# Mutating a nanobody against a DUF2442 protein

The target was a DUF2442 domain-containing protein from unclassified Spirochaetota.

Target sequence: MLKIKDIKWVNGYKIKVLFDGNNEKICDLSDFLEKGDFVELKDISLFKQFRNTGLSIEWPNELDLSSDTLFYIGN

Starting nanobody, numbered sequentially along the chain: QVQLVESGGGLVQAGDSLRLACAASGIFSRIYSMGWFRQAPGKEREYIARIRIGDGGTYYADSVKGRYTISRDNAKNTAYLQMNSLKPEDTANYYCAAKTNGYSAIRTPDADYWGQGTQVTVSS

The two are predicted to dock like this:
């Protein structure tokens, strides 16, 4: 899996993800937040509390997405 | 295709410990996470614990925090559940689960692959 160097909030449900190899992508997670437990992240204050695990993005409510998923979502 | 085989279940006394193992076989280069669920008679399948295979991050249901530990051995493609201070309420069929798509969820039994289960019975 791709290593994530950094994740920054942009606005709304968009994040900027810097991958290993100097790849940077803007990921809009709006559609993903319609899936199952991820609807909890529509609370923007919770959404913004993400952290970078190196191979995933993780939220305090114990949800995560892999680096590969972020890469496919991103532009 | 991934196959999951649980082992380590049995009959024990309250206060005892057990260690469950879940061995994964088949095409498994894409396992993102592994975890454990349990189901007691007449109840819904309950999330217990999971571990991300890549970074070792772990999560636990509140009902087992402090008593259960999930771990992994990536060389053997095996996840372990160490269960300490067992109570009669822990009696259930324990199912191993694996996700190959790139997310994990807490409250739904959301897995791509399931094992057949291993019974744990805790007598008082």
């Amino acid at each position: 899996m791709l290593k994530i160097k950094d994740i920054k909030w942009v606005n709304g449900y968009k994040i900027k993800v810097l991958f290993d190899g100097n790849n940077e992508k803007i990921c809009d997670l709006s559609d993903f937040l319609e899936k199952g437990d991820f609807v909890e992240l529509k609370d923007i204050s919770l959404f913004k509390q993400f952290r970078n695990t190196g191979l995933s993005i993780e939220w305090p409510n114990e949800l995560d997405l892999s680096s590969d998923t972020l890469f496919y979502i991103g532009n | 295709q991934v196959q999951l085989v649980e082992s380590g279940g049995g009959l024990v006394q309250a206060g005892d410990s057990l260690r469950l193992a879940c061995a994964a076989s088949g095409i498994f280069s894409r396992i993102y996470s592994m975890g454990w669920f349990r189901q007691a008679p007449g109840k819904e399948r309950e999330y217990i614990a999971r571990i991300r295979i890549g970074d070792g991050g772990t999560y636990y249901a509140d009902s087992v925090k402090g008593r259960y530990t999930i771990s992994r051995d990536n060389a053997k493609n095996t996840a372990y559940l160490q269960m300490n201070s067992l109570k009669p309420e822990d009696t259930a069929n324990y199912y191993c689960a694996a996700k190959t798509n790139g997310y994990s969820a807490i409250r739904t039994p959301d897995a791509d692959y399931w094992g057949q289960g291993t019974q744990v019975t805790v007598s008082s």

No experiment backs these structures or outcomes; all are computed predictions.

1. The first step made Y59N and Y103R in the starting nanobody, which served as the template (the best design so far). In CDR2, Y59 had hydrogen-bonded to target E58 and D64 and lain against E58 and E62. In CDR3, Y103 had rested on target F32, F38 and L65. The pair was expected to hurt binding. N59 bonded only to target E62, R103 kept only F32, and three backbone hydrogen bonds elsewhere disappeared. A charged side chain probably suited that hydrophobic patch poorly.

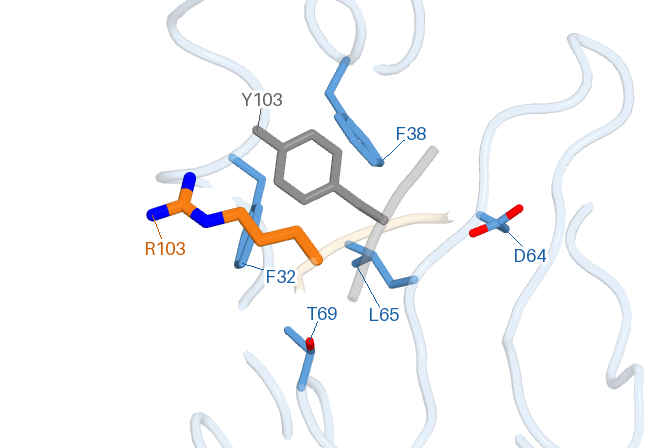
Y103R near target F32, F38 and L65, with the old side chain gray, the new one orange and target residues blue. Dashes in these pictures mark polar contacts in a single prediction; the text counts only contacts that most of the models share.

2. Y59P and Y103T replaced the same tyrosines, while T108Q changed a CDR3 residue that had grazed target D37. This combination was also expected to hurt. P59 lay against target E62 without hydrogen bonding, and T103 only brushed F32, L65 and T69. Q108 settled against target D37 and new polar contacts formed elsewhere, but these apparently could not make up for two lost rings.

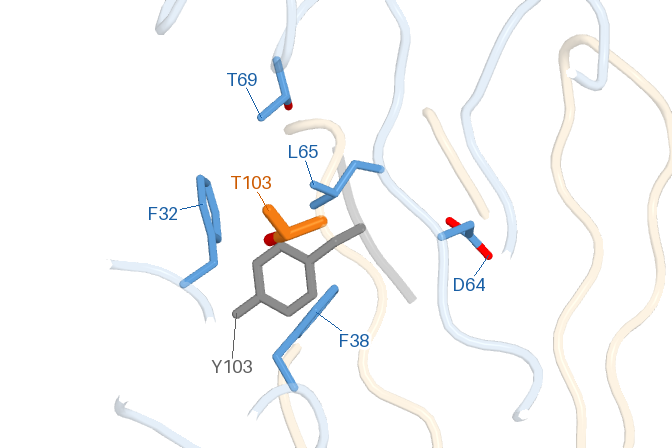
Y103T beside target F32, F38 and L65.

3. Next came Y32S, S104P and R107G. In CDR1, Y32 had contacted target M1, D64 and S66, hydrogen-bonding to D64. S104 had paired backbones with target D64, and R107 had made a backbone hydrogen bond to D37 and a salt bridge with E40. Together the mutations were expected to hurt badly, and no reliable complex emerged. Proline lacks a backbone NH and may have broken the pairing, although the other two mutations also stripped away contacting side chains.

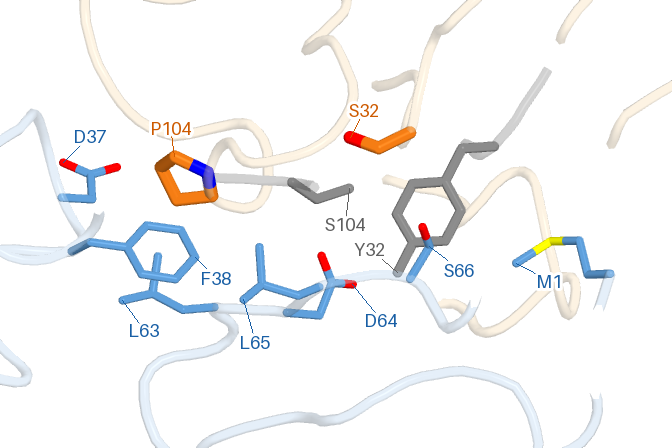
Y32S and S104P with target M1, F38, D64 and S66.

4. Y103L and S104Y altered the ring on the target's hydrophobic patch and the serine paired with target D64. Predicted binding stayed about level. L103 touched the patch lightly, while Y104 lost the backbone pairing but leaned on target F38, and binder R107 gained a salt bridge with D37. The new tyrosine may have replaced some of the old one's hydrophobic contact. The template was retained.

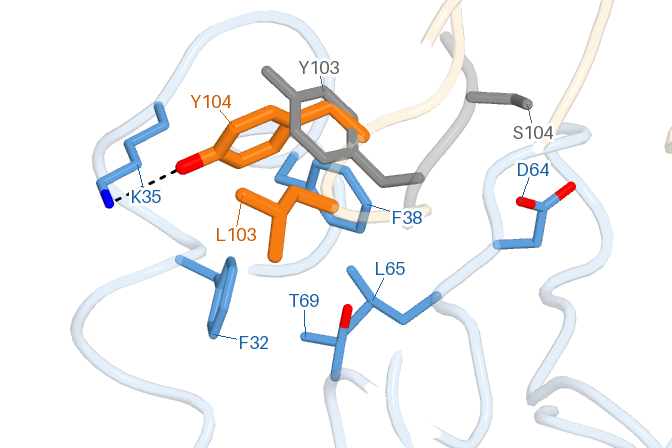
Y103L and S104Y near target F32, F38, D64 and L65.

5. D55H replaced a CDR2 aspartate hydrogen-bonded to target T53, and T108S shortened the residue skimming target D37. The pair was expected to hurt severely. The nanobody could not be placed with confidence. Histidine may have fitted poorly beside target T53, but neither mutation was tried alone.

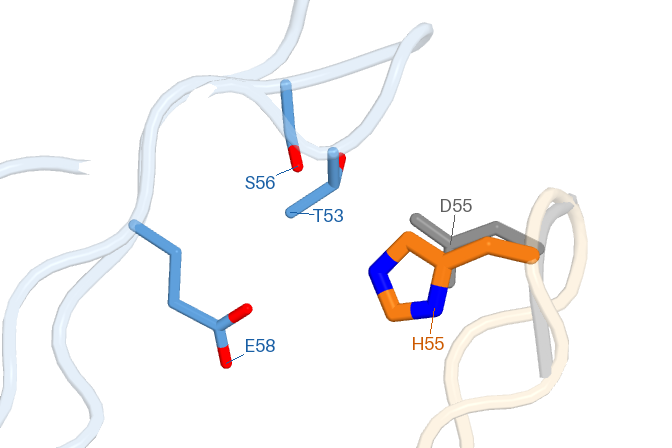
D55H alongside target T53, S56 and E58.

6. This step combined R52P, G102E and Y103E. In CDR2, R52 had formed salt bridges with target E58 and D64, despite lying near target R51. G102 had hydrogen-bonded through its backbone to target S66, and Y103 had covered the hydrophobic patch. These mutations were expected to hurt greatly, leaving no dependable binding mode. Removing a positive charge and adding two negative ones probably worked against so acidic a surface.

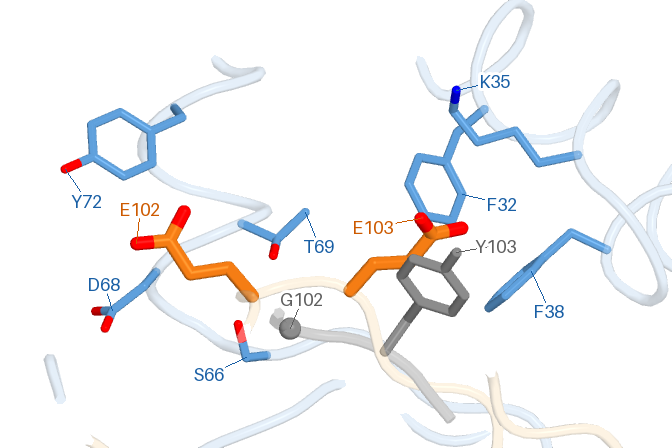
Y103E and G102E, with the variant laid onto the earlier pose, near target F32, F38, S66 and D68.

7. Y32F removed the hydroxyl from the ring bonded to target D64, and R52M replaced the arginine bridging target E58 and D64. The prediction was that they would hurt a great deal. Again there was no trustworthy complex. Both mutations kept similar bulk, which suggested that the lost polar groups mattered.

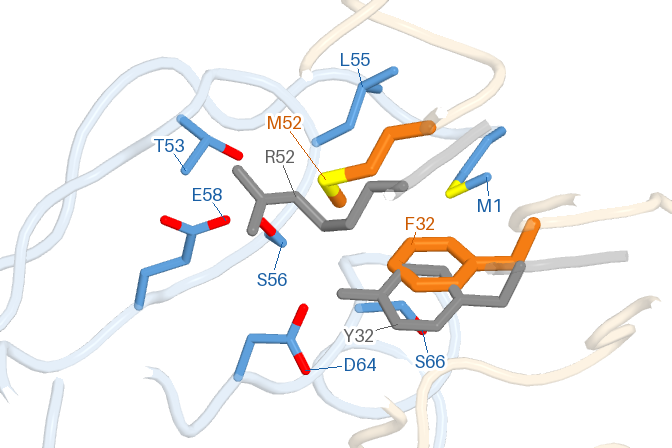
Y32F and R52M around target M1, E58, D64 and S66.

8. I106V and T108N followed in CDR3. I106 had lain against target E62 with its backbone bonded to D37, and T108 had just reached D37. They were expected to make little difference. V106 only brushed target D37 and L63, but N108 hydrogen-bonded to D37 and binder G102 gained a bond to target T69. Gains and losses perhaps cancelled, and the template stood.

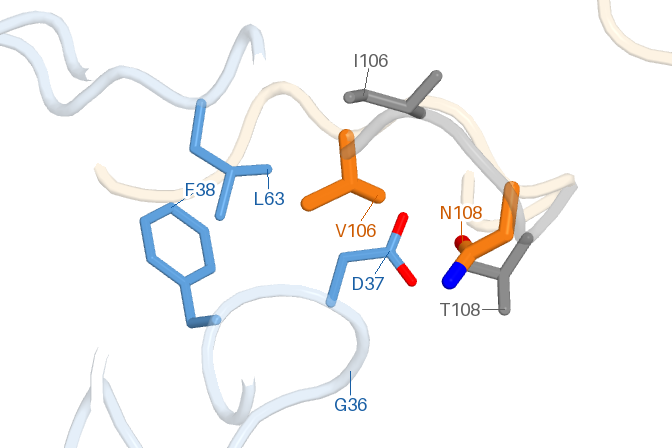
I106V and T108N, with the old binder laid onto the new pose, near target G36, D37 and L63.

9. Y32H, Y59W and I106F put new rings at positions that had touched target M1, D64 and S66, target E58, E62 and D64, and target D37 and E62, respectively. The trio was expected to hurt. H32 still bonded to target D64 but left M1, W59 kept its packing without the hydrogen bonds, and F106 found no stable partner. Larger hydrophobic rings seemed a poor match for the acidic side chains.

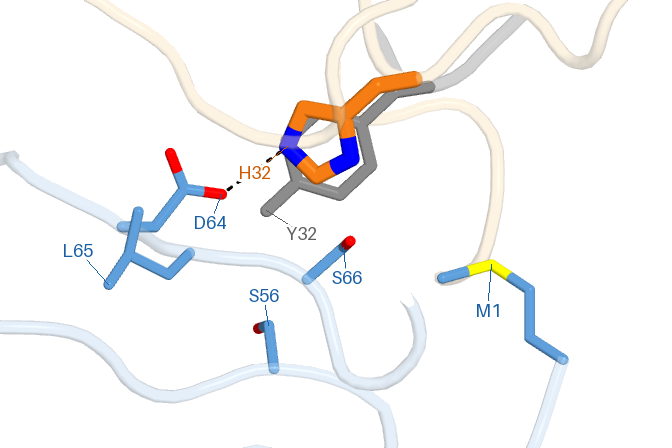
Y32H beside target M1, D64 and S66.

10. G54A added a methyl group where CDR2 had grazed target L55, and I106R replaced the isoleucine against target E62. The pair was expected to help, and it became the template. A54 lightly touched target M1 and L55. R106 kept the backbone bond to target D37, added a salt bridge with E40 and hydrogen-bonded to the backbone of N61. A long, positive side chain plausibly suited this acidic spot, although the contribution of A54 was not separated.

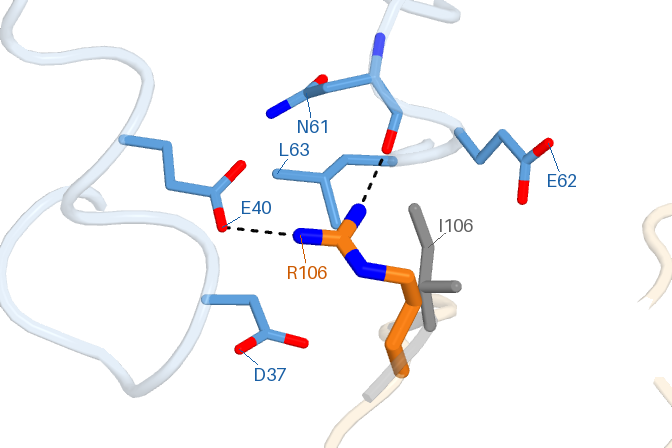
I106R among target D37, E40, N61 and E62.

11. Y32F was tried on this template with R107F. Y32 had contacted target M1, D64 and S66, while R107 now made just a backbone hydrogen bond to target D37. These mutations were expected to hurt. Binder F32 kept its packing but lost the bond to target D64, and F107 kept its backbone bond and lay against D37. Binder Y59 and R106 also lost hydrogen bonds. Giving up a positive charge beside an aspartate may have been costly. Since Y32F allowed a complex here, R52M looked the likelier cause of the failure in step 7.

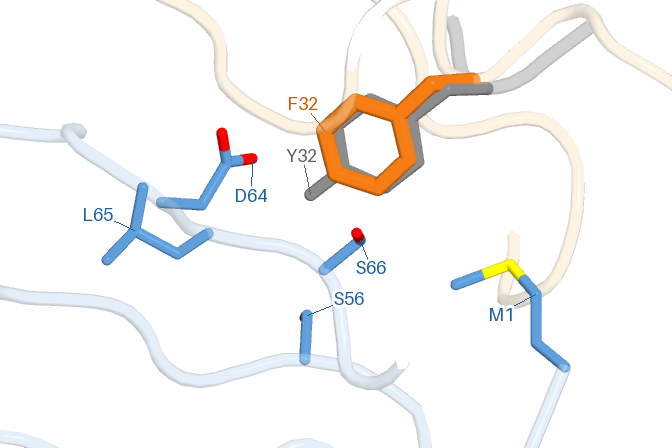
Y32F near target M1, D64 and S66.

12. G102K and S104H enlarged two small CDR3 residues. G102 had bonded through its backbone to target S66 and T69, and S104 had used both backbone and side chain to bond to D64. A large loss was predicted: the pair was expected to hurt badly. K102 made no lasting contact, H104 merely skimmed the target, and binder Y103 slipped off F38 and L65. Bulk probably displaced the loop. As step 4 had tolerated a tyrosine at 104, losing the glycine was the stronger suspect.

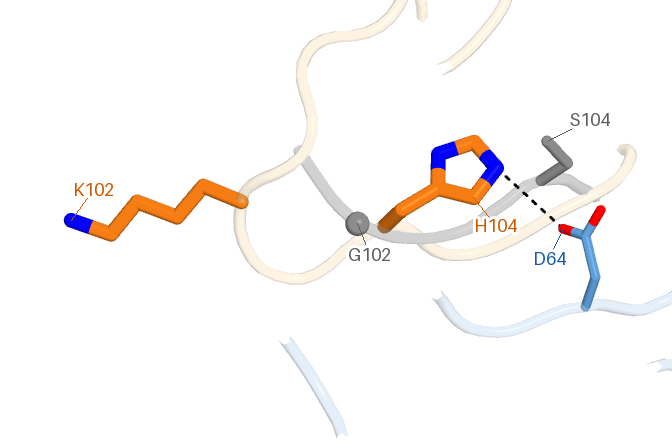
S104H and G102K, with the old binder laid onto the new pose, and target D64.

13. T58A in CDR2 and A111Y in CDR3 changed residues that had no stable contact with the target. They were expected to help greatly, and both entered the template. Neither new residue made steady contact either. Binder R106 gained a salt bridge with target D37, while R50, R52 and Y59 each lost an interaction with D64. The contacts did not explain the gain; an effect on loop shape was possible.

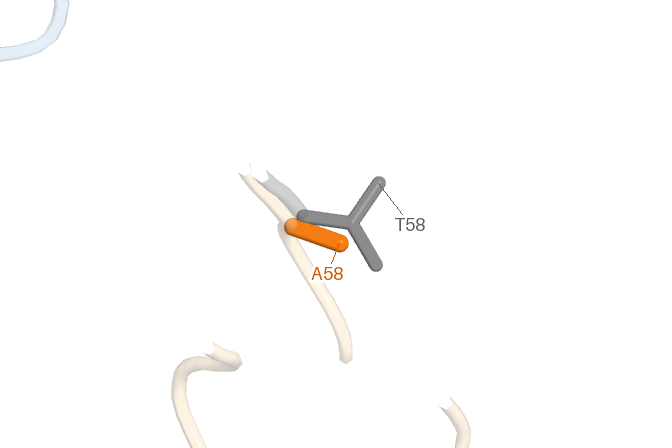
T58A, with no target residue close enough to be drawn.

14. I53T in CDR2, with N101G and A105S in CDR3, also changed positions lacking steady target contact. This set was expected to help and was carried forward. The new residues still had no regular partners, and binder Y32 lost its contact with target D64, so that hydrogen bond appeared dispensable. Here too, the contacts left the improvement unexplained.

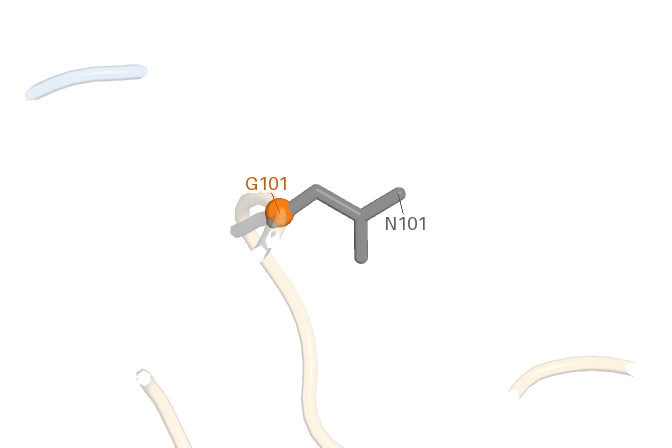
N101G, with no target residue near enough to be shown.

15. R52E, Y59A and Y103R changed the arginine bridging target E58 and D64, the tyrosine against E58 and E62, and the tyrosine on the hydrophobic patch. They were expected to hurt heavily. No credible complex was found. E52 would have faced two like charges, probably compounding the loss of both rings.

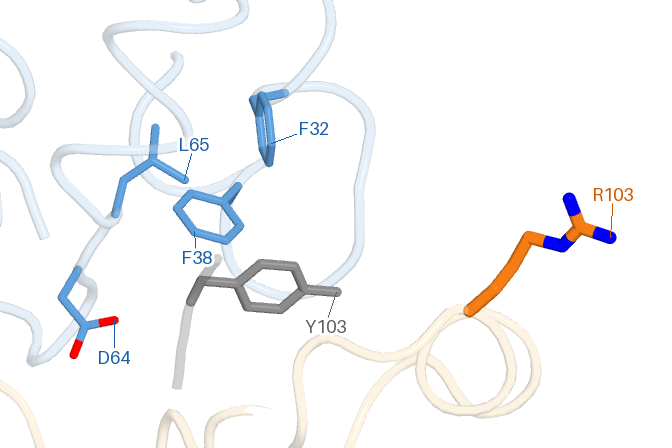
Y103R, with the variant laid onto the earlier pose, near target F32, F38 and L65.

16. R52K, Y59K and Y103K put lysine at the same three contact positions. These too were expected to hurt severely, and the binding mode was left uncertain. Positive charge alone was evidently not enough. Lysine offers neither arginine's broad hydrogen-bonding group nor tyrosine's flat face, though the three effects could not be separated.

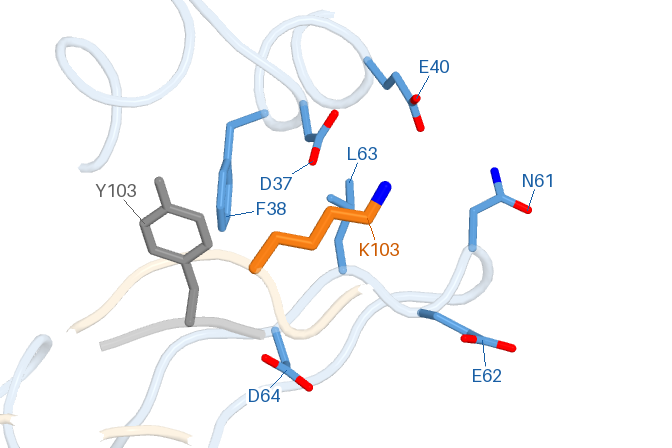
Y103K with target D37, F38, E62 and D64.

The best design was the template from step 14, carrying I53T, G54A, T58A, N101G, A105S, I106R and A111Y. It had a confidently modelled interface and was predicted to bind far better than the starting nanobody.

Final sequence: QVQLVESGGGLVQAGDSLRLACAASGIFSRIYSMGWFRQAPGKEREYIARIRTADGGAYYADSVKGRYTISRDNAKNTAYLQMNSLKPEDTANYYCAAKTGGYSSRRTPDYDYWGQGTQVTVSS

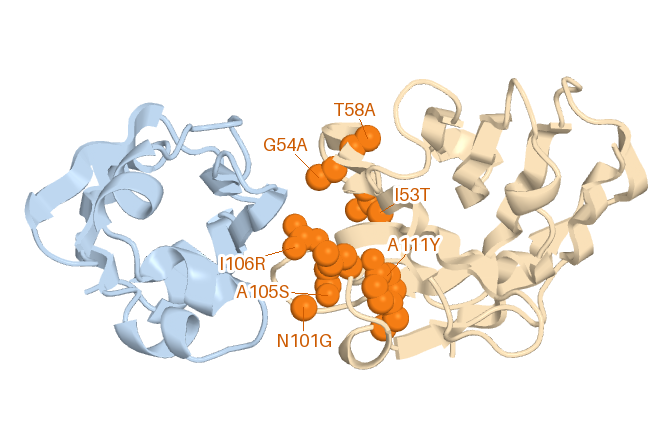
The whole final complex, with the target pale blue, the binder pale orange and side chains that differ from the start as orange spheres.

For this target, the predictions favored a large hydrophobic side chain at binder position 103, preferably tyrosine, over target F32, F38 and L65. Beside it, they favored small residues, G102 and S104, that let the backbone bond to target S66 and D64. On the acidic surface, they favored binder R52 against target E58 and D64, R106 and R107 near target D37, and Y59 against target E58 and E62. Binder Y32 lay on target M1 and S66, D55 bonded to target T53, and R50 and K65 engaged target E62.

The predictions disfavored combinations that replaced binder R52, put charged or small polar residues at 103, added a side chain at 102, or traded Y32, D55, Y59 or R107 for something else. They also favored some loop mutations outside the contact surface, which gave the largest predicted gain. Because mutations always came in groups, each single-position preference remained an inference.